Q: The target is a methylated-DNA--[protein]-cysteine S-methyltransferase, a DNA repair protein, from Candidatus Bathyarchaeota archaeon RBG_13_60_20. The binder is a 112-residue nanobody.

Target sequence: MKLRFHRFHTAFGEFAVVWDHSEKIKKVYLPGKSVSLKRDFPSAEPAVSPNISSTSEDIIRFLDGRDVRFNLGLVALEECSSFQRRVLLAEYGIPRGYVSTYRRIAEHVGSPGGSRAVGGALSGNPFPIIIPCHRAVRSDGGLGGYQGGLEMKKRLLAMEGVGLTRNKVNMKLVYY

Starting nanobody: EVQLVESGGGLVQAGGSLRLSCVASGITSNLLLMAWYRQPPGNERDWVATINLDGTFYADSVKGRFTVSRDNAKNTLYLQMNSLEPEDTATYYCWDILRQIWGQGTLVTVSS

The predicted pose of the binder on its target:
Amino acid sequence: MKLRFHRFHTAFGEFAVVWDHSEKIKKVYLPGKSVSLKRDFPSAEPAVSPNISSTSEDIIRFLDGRDVRFNLGLVALEECSSFQRRVLLAEYGIPRGYVSTYRRIAEHVGSPGGSRAVGGALSGNPFPIIIPCHRAVRSDGGLGGYQGGLEMKKRLLAMEGVGLTRNKVNMKLVYY
Amino acid sequence: EVQLVESGGGLVQAGGSLRLSCVASGITSNLLLMAWYRQPPGNERDWVATINLDGTFYADSVKGRFTVSRDNAKNTLYLQMNSLEPEDTATYYCWDILRQIWGQGTLVTVSS
């Protein structure tokens, strides 16, 4: 019921997380996106706990280029729709240094032909970085979109060893 | 102020080798996440190689011929380019991924 938020600085800029009394993260705001925090969560108050501090430090380390494994027990996945949750879990399973496509993720979660719905689910990902939605690209190798903008998506992928040639990802790196 | 300066470019015959250097100045920490890009004449910048905490990664067109490395004591990133082909002709740039800083570039011309 009572929501809290915690702001912290990373190499990519200022993040914010909104979290509940169970210490579950309900929303991760990428740099430049937390301007809507008080509109989205008007009763949220500033606070941090040891678990939220630890998760925030893991995001900082991830964005410094370290291989970080996030505990999904820390995010409120149960509040996502069944379809979005399946998409987010499939996305979480894509290892660092790999990508997948919206079409292959759709096939993987049992919704062949649902690539646009997958894109919608990923654009609404409440937990970017923790669930690495930057690792989904188009079937032609083009980047598609990203909540943090395409410059941030390119940086995240390059940091993970996934570069672009002619603005396209090497499709040999496709997972699923 | 952090700056990256590439050097080592020049004219080389096909089959030859060059070693590019990218020297960083104005930094107080290691060069942990770095990349090489190249811009062929009249084209966009294409990724060549990345060095990160996990290892090194290469574009398919340069695998087995190019090697990226770094010397953190000298704040220098290297690109060893062997078996050069005319298609490798480009301006080569280093990129600090975390700081979002590009070098000014060094021209490599490979003649047939």
């Amino acid at each position: 019921m009572k929501l809290r938020f915690h702001r912290f600085h990373t190499a990519f800029g200022e993040f914010a997380v909104v979290w509940d009394h169970s210490e579950k993260i309900k929303k991760v705001y990428l740099p430049g996106k937390s301007v809507s925090l008080k509109r989205d969560f008007p009763s949220a108050e500033p606070a941090v706990s040891p678990n939220i501090s630890s998760t925030s430090e893991d995001i900082i380390r991830f964005l410094d280029g370290r291989d970080v494994r996030f505990n999904l027990g820390l995010v409120a996945l149960e509040e996502c729709s069944s379809f979005q949750r399946r998409v987010l879990l499939a996305e979480y399973g894509i290892p660092r240094g790999y990508v997948s496509t919206y079409r292959r993720i759709a096939e993987h979660v049992g919704s062949p032909g649902g690539s646009r719905a997958v894109g919608g689910a990923l654009s609404g990902n409440p937990f970017p970085i923790i669930i690495p939605c930057h690792r989904a690209v188009r079937s032609d190798g083009g980047l598609g979109g990203y909540q943090g903008g395409l410059e941030m998506k390119k940086r995240l992928l390059a940091m993970e060893g996934v570069g672009l040639t002619r603005n396209k990802v090497n499709m040999k790196l496709v997972y699923y | 102020e952090v700056q990256l300066v590439e050097s080592g470019g020049g004219l080389v015959q096909a089959g030859g080798s060059l070693r590019l250097s990218c020297v960083a100045s104005g930094i107080t920490s290691n060069l942990l996440l770095m990349a090489w890009y190249r811009q062929p004449p009249g084209n966009e910048r294409d990724w060549v190689a990345t060095i990160n905490l996990d290892g090194t990664f290469y574009a398919d067109s340069v695998k087995g011929r190019f090697t990226v490395s770094r010397d953190n004591a000298k704040n220098t990133l290297y690109l060893q380019m062997n078996s050069l082909e005319p298609e490798d002709t480009a301006t080569y740039y280093c990129w600090d991924i975390l700081r979002q800083i590009w070098g000014q570039g060094t021209l490599v011309t490979v003649s047939s």

Where do they meet?

A: The site spans the target's helix around R155 to E160, the following loop out to K172, and a neighbouring patch from D64 to R66. Numbering runs sequentially along each chain, without an antibody scheme. All structures and binding effects here are computed, and none is measured.

Q: The binder's L53, in CDR2, rests against target R66. Is any binding penalty predicted from L53→D?

A: Yes, a large one. The mutant has no reliable bound structure. Despite the arginine's positive charge, this spot may need a nonpolar side chain against its hydrocarbon stem.

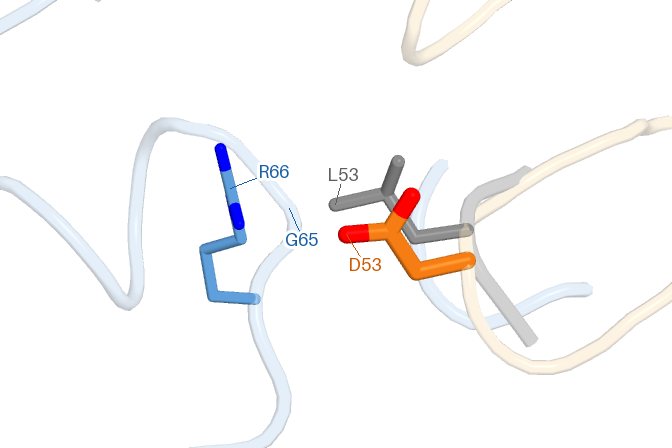
L53→D beside target G65 and R66, with the old side chain gray, the new one orange and target residues blue. Dashes in these pictures mark polar contacts in a single prediction; a bond that most other predictions lack is treated as absent in the text.

Q: N52, in CDR2, hydrogen-bonds to the backbone of target M159. What would you expect N52→Q to do to binding?

A: Probably weaken it greatly. The binder's placement becomes uncertain. Glutamine keeps the amide, but its extra carbon may carry that group past its backbone partner.

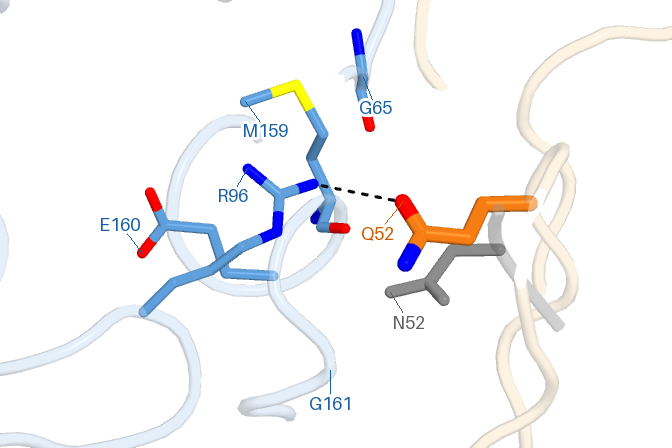
N52→Q with target G65, R96 and M159 to G161.

Q: L33, in CDR1, touches target G65 and M159. Compared with the best design so far, does L33→Y improve binding?

A: No, predicted binding declines sharply, and no dependable complex emerges. The ring may be too bulky for this space.

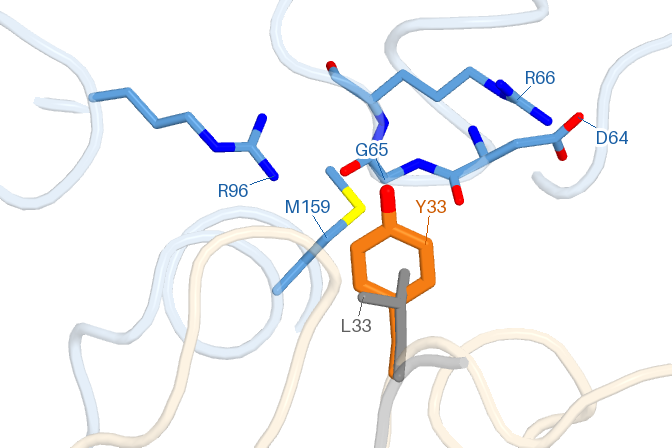
L33→Y overlaid on the earlier design's pose, near target D64 to R66 and M159.

Q: Does L33→F, at that same contact with target G65 and M159, enhance binding?

A: No, it greatly reduces predicted binding, again without a clear pose. Phenylalanine lacks tyrosine's hydroxyl, so ring size is the likelier problem for both.

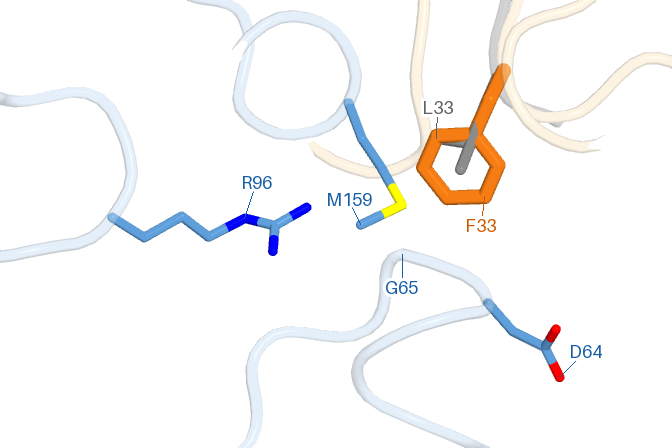
L33→F with target D64, G65, R96 and M159.

Q: Take L33→Y + A59→R + I97→V. L33 meets target G65 and M159, while A59, in CDR2, has no lasting contact. I97, in CDR3, touches target A158 and M159 and makes a backbone hydrogen bond to R155. Any penalty?

A: Yes, a heavy predicted penalty, with no trustworthy pose. The tyrosine is harmful alone and could account for it, so the other mutations cannot be judged.

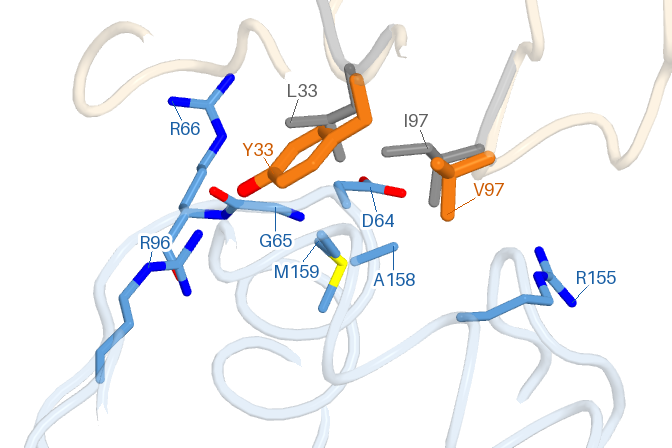
L33→Y + I97→V overlaid on the earlier design's pose, near target G65, R155, A158 and M159.

Q: What should A59→Y do by itself, given that the alanine has no steady partner?

A: Probably nothing: predicted binding is about the same. The tyrosine reaches target T165, but that contact apparently adds little, and alanine stays.

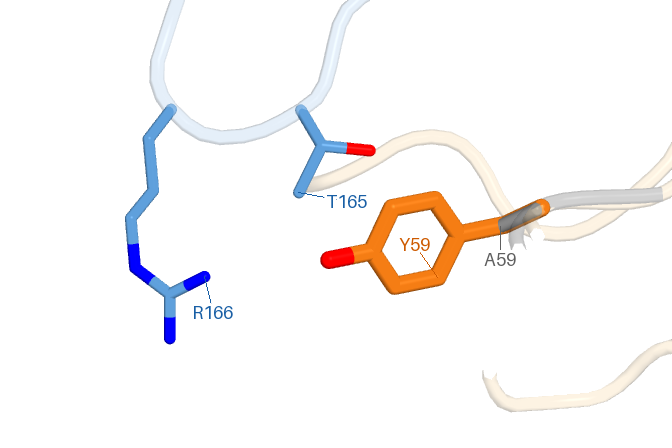
A59→Y with target T165 and R166.

Q: T50 and F57, in CDR2, both lie against target G161, and I97 meets target R155, A158 and M159. Does T50→L + F57→L + I97→L improve on the best design so far?

A: No, modelled binding falls steeply, and the pose is unresolved. Losing a hydroxyl, losing a ring or moving a side-chain branch could each matter, but this mutant cannot separate them.

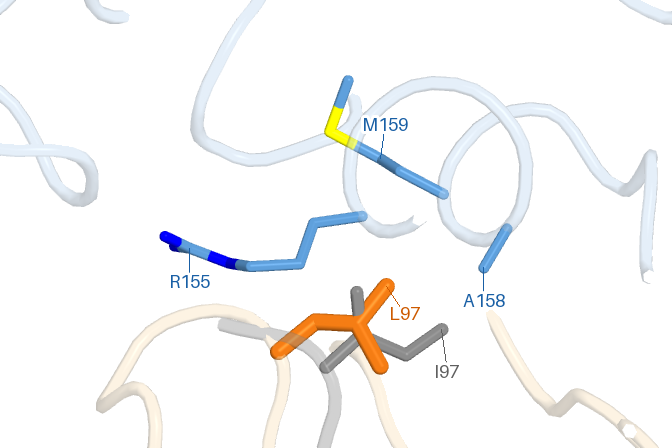
I97→L with target R155, A158 and M159.

Q: L98, in CDR3, touches target D64 and makes a backbone hydrogen bond to R155. Does L98→V enhance binding?

A: Yes, it greatly enhances predicted binding and is carried forward. Valine keeps the backbone bond and touches target A11 instead of D64. Elsewhere, binder T50, L53 and D54 gain packing against target M159, D64 and R66, respectively. Binder L33 loses target G65, and binder D46 loses its salt bridge to R166. A shorter side chain, branched near the backbone, may let the nanobody seat better.

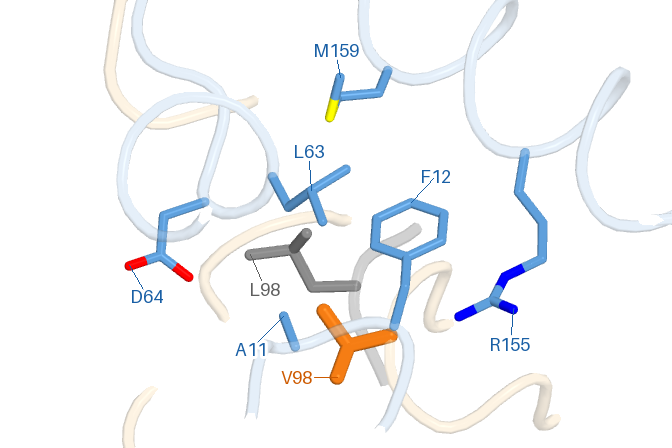
L98→V with target A11, F12, D64 and R155.

Q: Binder T50 now hydrogen-bonds to the backbone of target A158 and touches M159. Any penalty from T50→F?

A: Yes, a large one is predicted. The ring spreads over target A158 and G161 to G163, but the hydrogen bond disappears. Binder L33 and L53 lose target D64, and framework W47 loses target G161, suggesting that the bulk pushes its neighbours away.

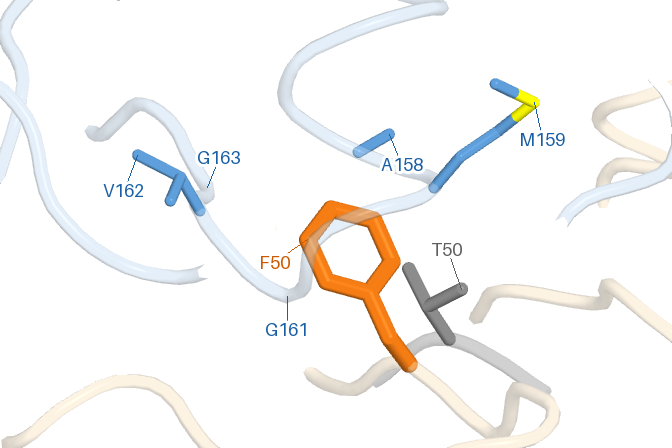
T50→F with target A158, M159 and G161 to G163.

Q: Binder L53 now lies against target D64 and R66. What would you expect from L53→I?

A: Stronger predicted binding, so the mutation is kept. Isoleucine touches target G65 and R66. Unlike aspartate, it preserves the nonpolar contact, and its shape may fit this loop better than leucine's.

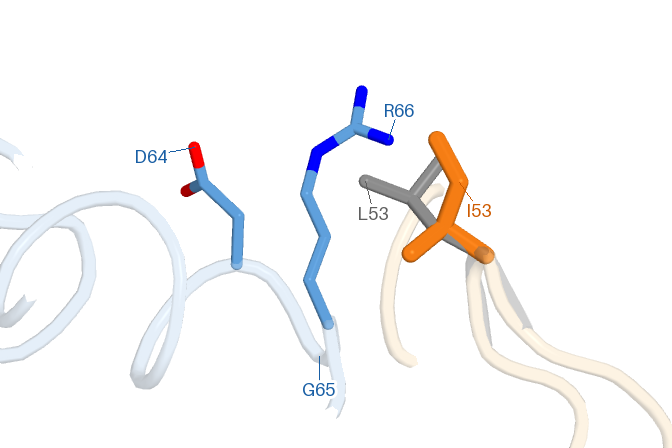
L53→I with target D64, G65 and R66.

Q: G55, in CDR2, has no stable target contact. Does G55→S bind better than the best design so far?

A: Yes, computed binding improves, and serine is retained. It has no steady partner either. Binder F57 gains target E160, while binder I53 loses G65 and binder D54 loses a hydrogen bond to the target's D67 backbone. These contacts do not clearly explain the gain, though a change in loop shape might.

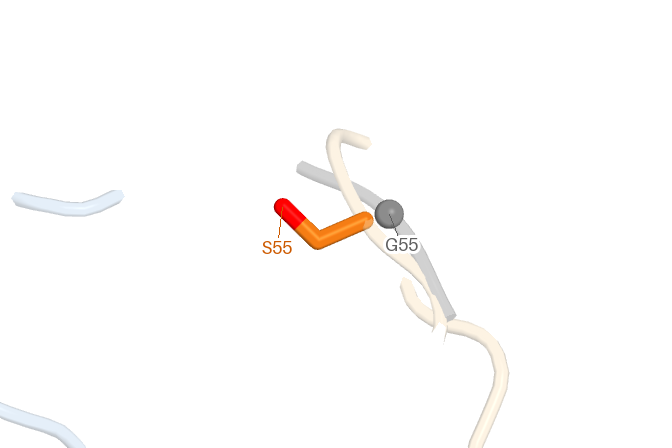
G55→S, with no target residue near enough to draw.

Q: Does T50→R enhance binding, replacing the threonine that bonds to target A158 and touches M159?

A: No, predicted binding drops severely, leaving no convincing pose. A long, charged side chain probably cannot fit so close to the target's backbone.

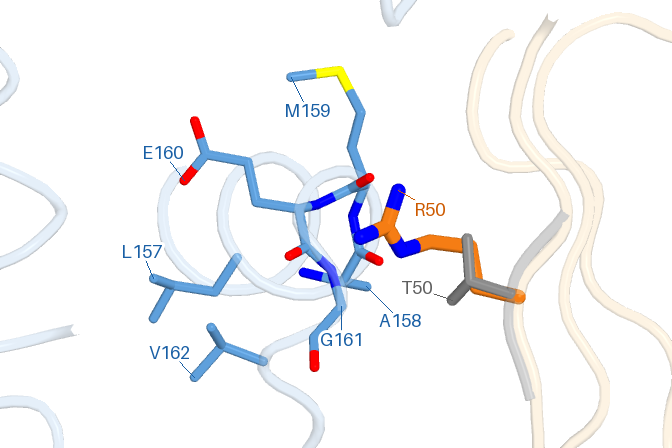
T50→R overlaid on the earlier design's pose, near target L157 to V162.

Q: Binder V98 touches target A11 and bonds through its backbone to R155. Any penalty from V98→I?

A: None is predicted, and no bonus either, so valine stays. Isoleucine makes the same contacts, although binder D60 loses its salt bridge to target K172. Both side chains branch at the beta carbon, which may be what suits this position.

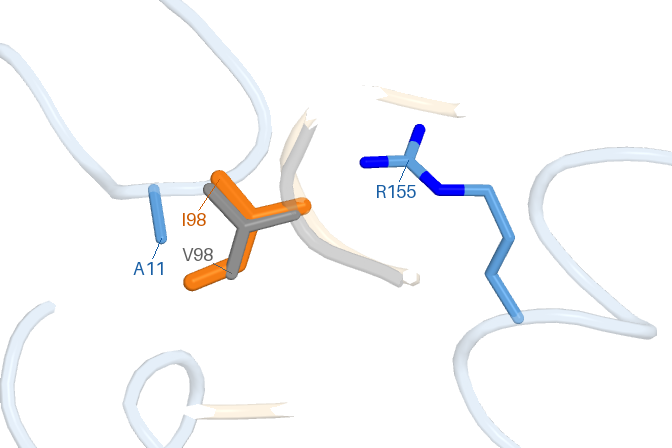
V98→I with target A11 and R155.

Q: What would you expect from T50→I, again at the contact with target A158 and M159?

A: Weaker predicted binding, though the drop is smaller than with phenylalanine or arginine. Isoleucine touches target A158 and G161 without the hydrogen bond. Binder E44 gains a hydrogen bond to target N167, binder W47 shifts its packing from G161 to L164, and binder I97 loses A158. Since isoleucine branches like threonine, the missing hydroxyl is a likely cause.

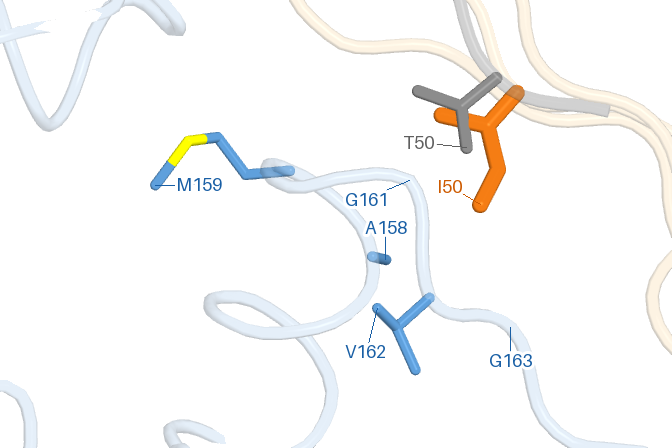
T50→I with target A158, M159 and G161 to G163.

Q: In CDR1, L32 has no steady contact and L33 touches target D64 and M159. Binder V98 meets target A11 and R155. Does L32→N + L33→P + V98→I improve on the best design so far?

A: Yes, predicted binding improves, and all three are kept. N32 has no lasting partner, and P33 keeps the leucine's contacts. I98 adds target F12 to the valine's contacts, and binder I97 gains target M159. Proline may stiffen CDR1, but no single mutation can take the credit, and V98→I alone is neutral.

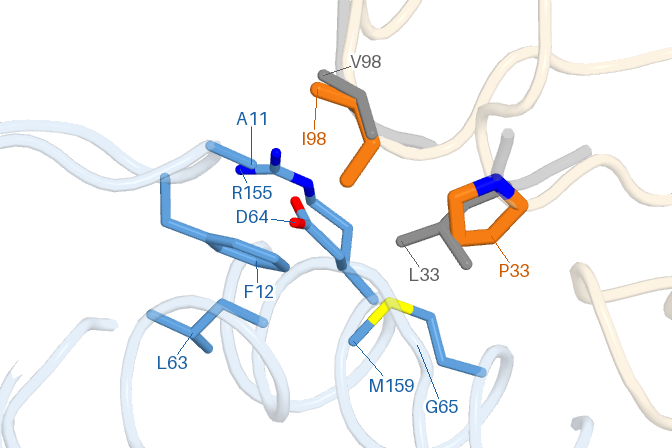
L33→P + V98→I with target A11, F12, D64, R155 and M159.

Q: Binder S55 only grazes target R96. Does S55→L enhance binding?

A: No, it greatly reduces modelled binding. Leucine finds no stable partner, and binder P33 loses target D64. A larger, nonpolar residue may disturb the loop while burying nothing useful.

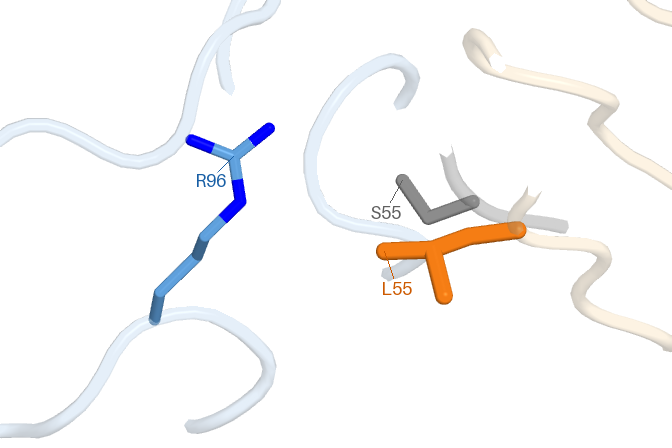
S55→L with target R96.

Q: Which design is best overall?

A: The one carrying L32→N + L33→P + L53→I + G55→S + L98→I. It is predicted to bind far better than the start, with a confidently modelled interface.

Its sequence: EVQLVESGGGLVQAGGSLRLSCVASGITSNLNPMAWYRQPPGNERDWVATINIDSTFYADSVKGRFTVSRDNAKNTLYLQMNSLEPEDTATYYCWDIIRQIWGQGTLVTVSS

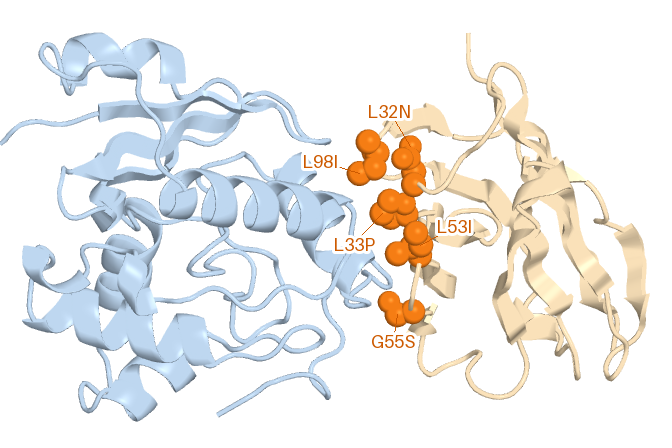
The final complex, with the target pale blue, the binder pale orange and side chains that differ from the start as orange spheres.

Q: What does this target want from a binder?

A: The predictions favor a CDR3 gathered around target R155, with W95 and Q100 packing against it and positions 97 and 98 supplying backbone hydrogen bonds. I97 covers target A158 and M159, while 98 suits valine or isoleucine facing target A11.

In CDR2, they favor short polar residues that reach the target's backbone: T50 to A158, and N52 to G65 and M159. Position 53 suits isoleucine against target R66, and 55 suits serine. In CDR1, position 33 takes a compact, nonpolar leucine or proline against target M159.

Along the target's E160 to K172 stretch, binder F57, W47, D46, E44 and D60 complete the modelled interface, though no mutant isolates their contributions.

The predictions argue against aromatic rings at 33, larger replacements for T50, glutamine at 52, aspartate at 53 and leucine at 55. Close fit and well-placed hydrogen bonds appear to matter more here than added bulk.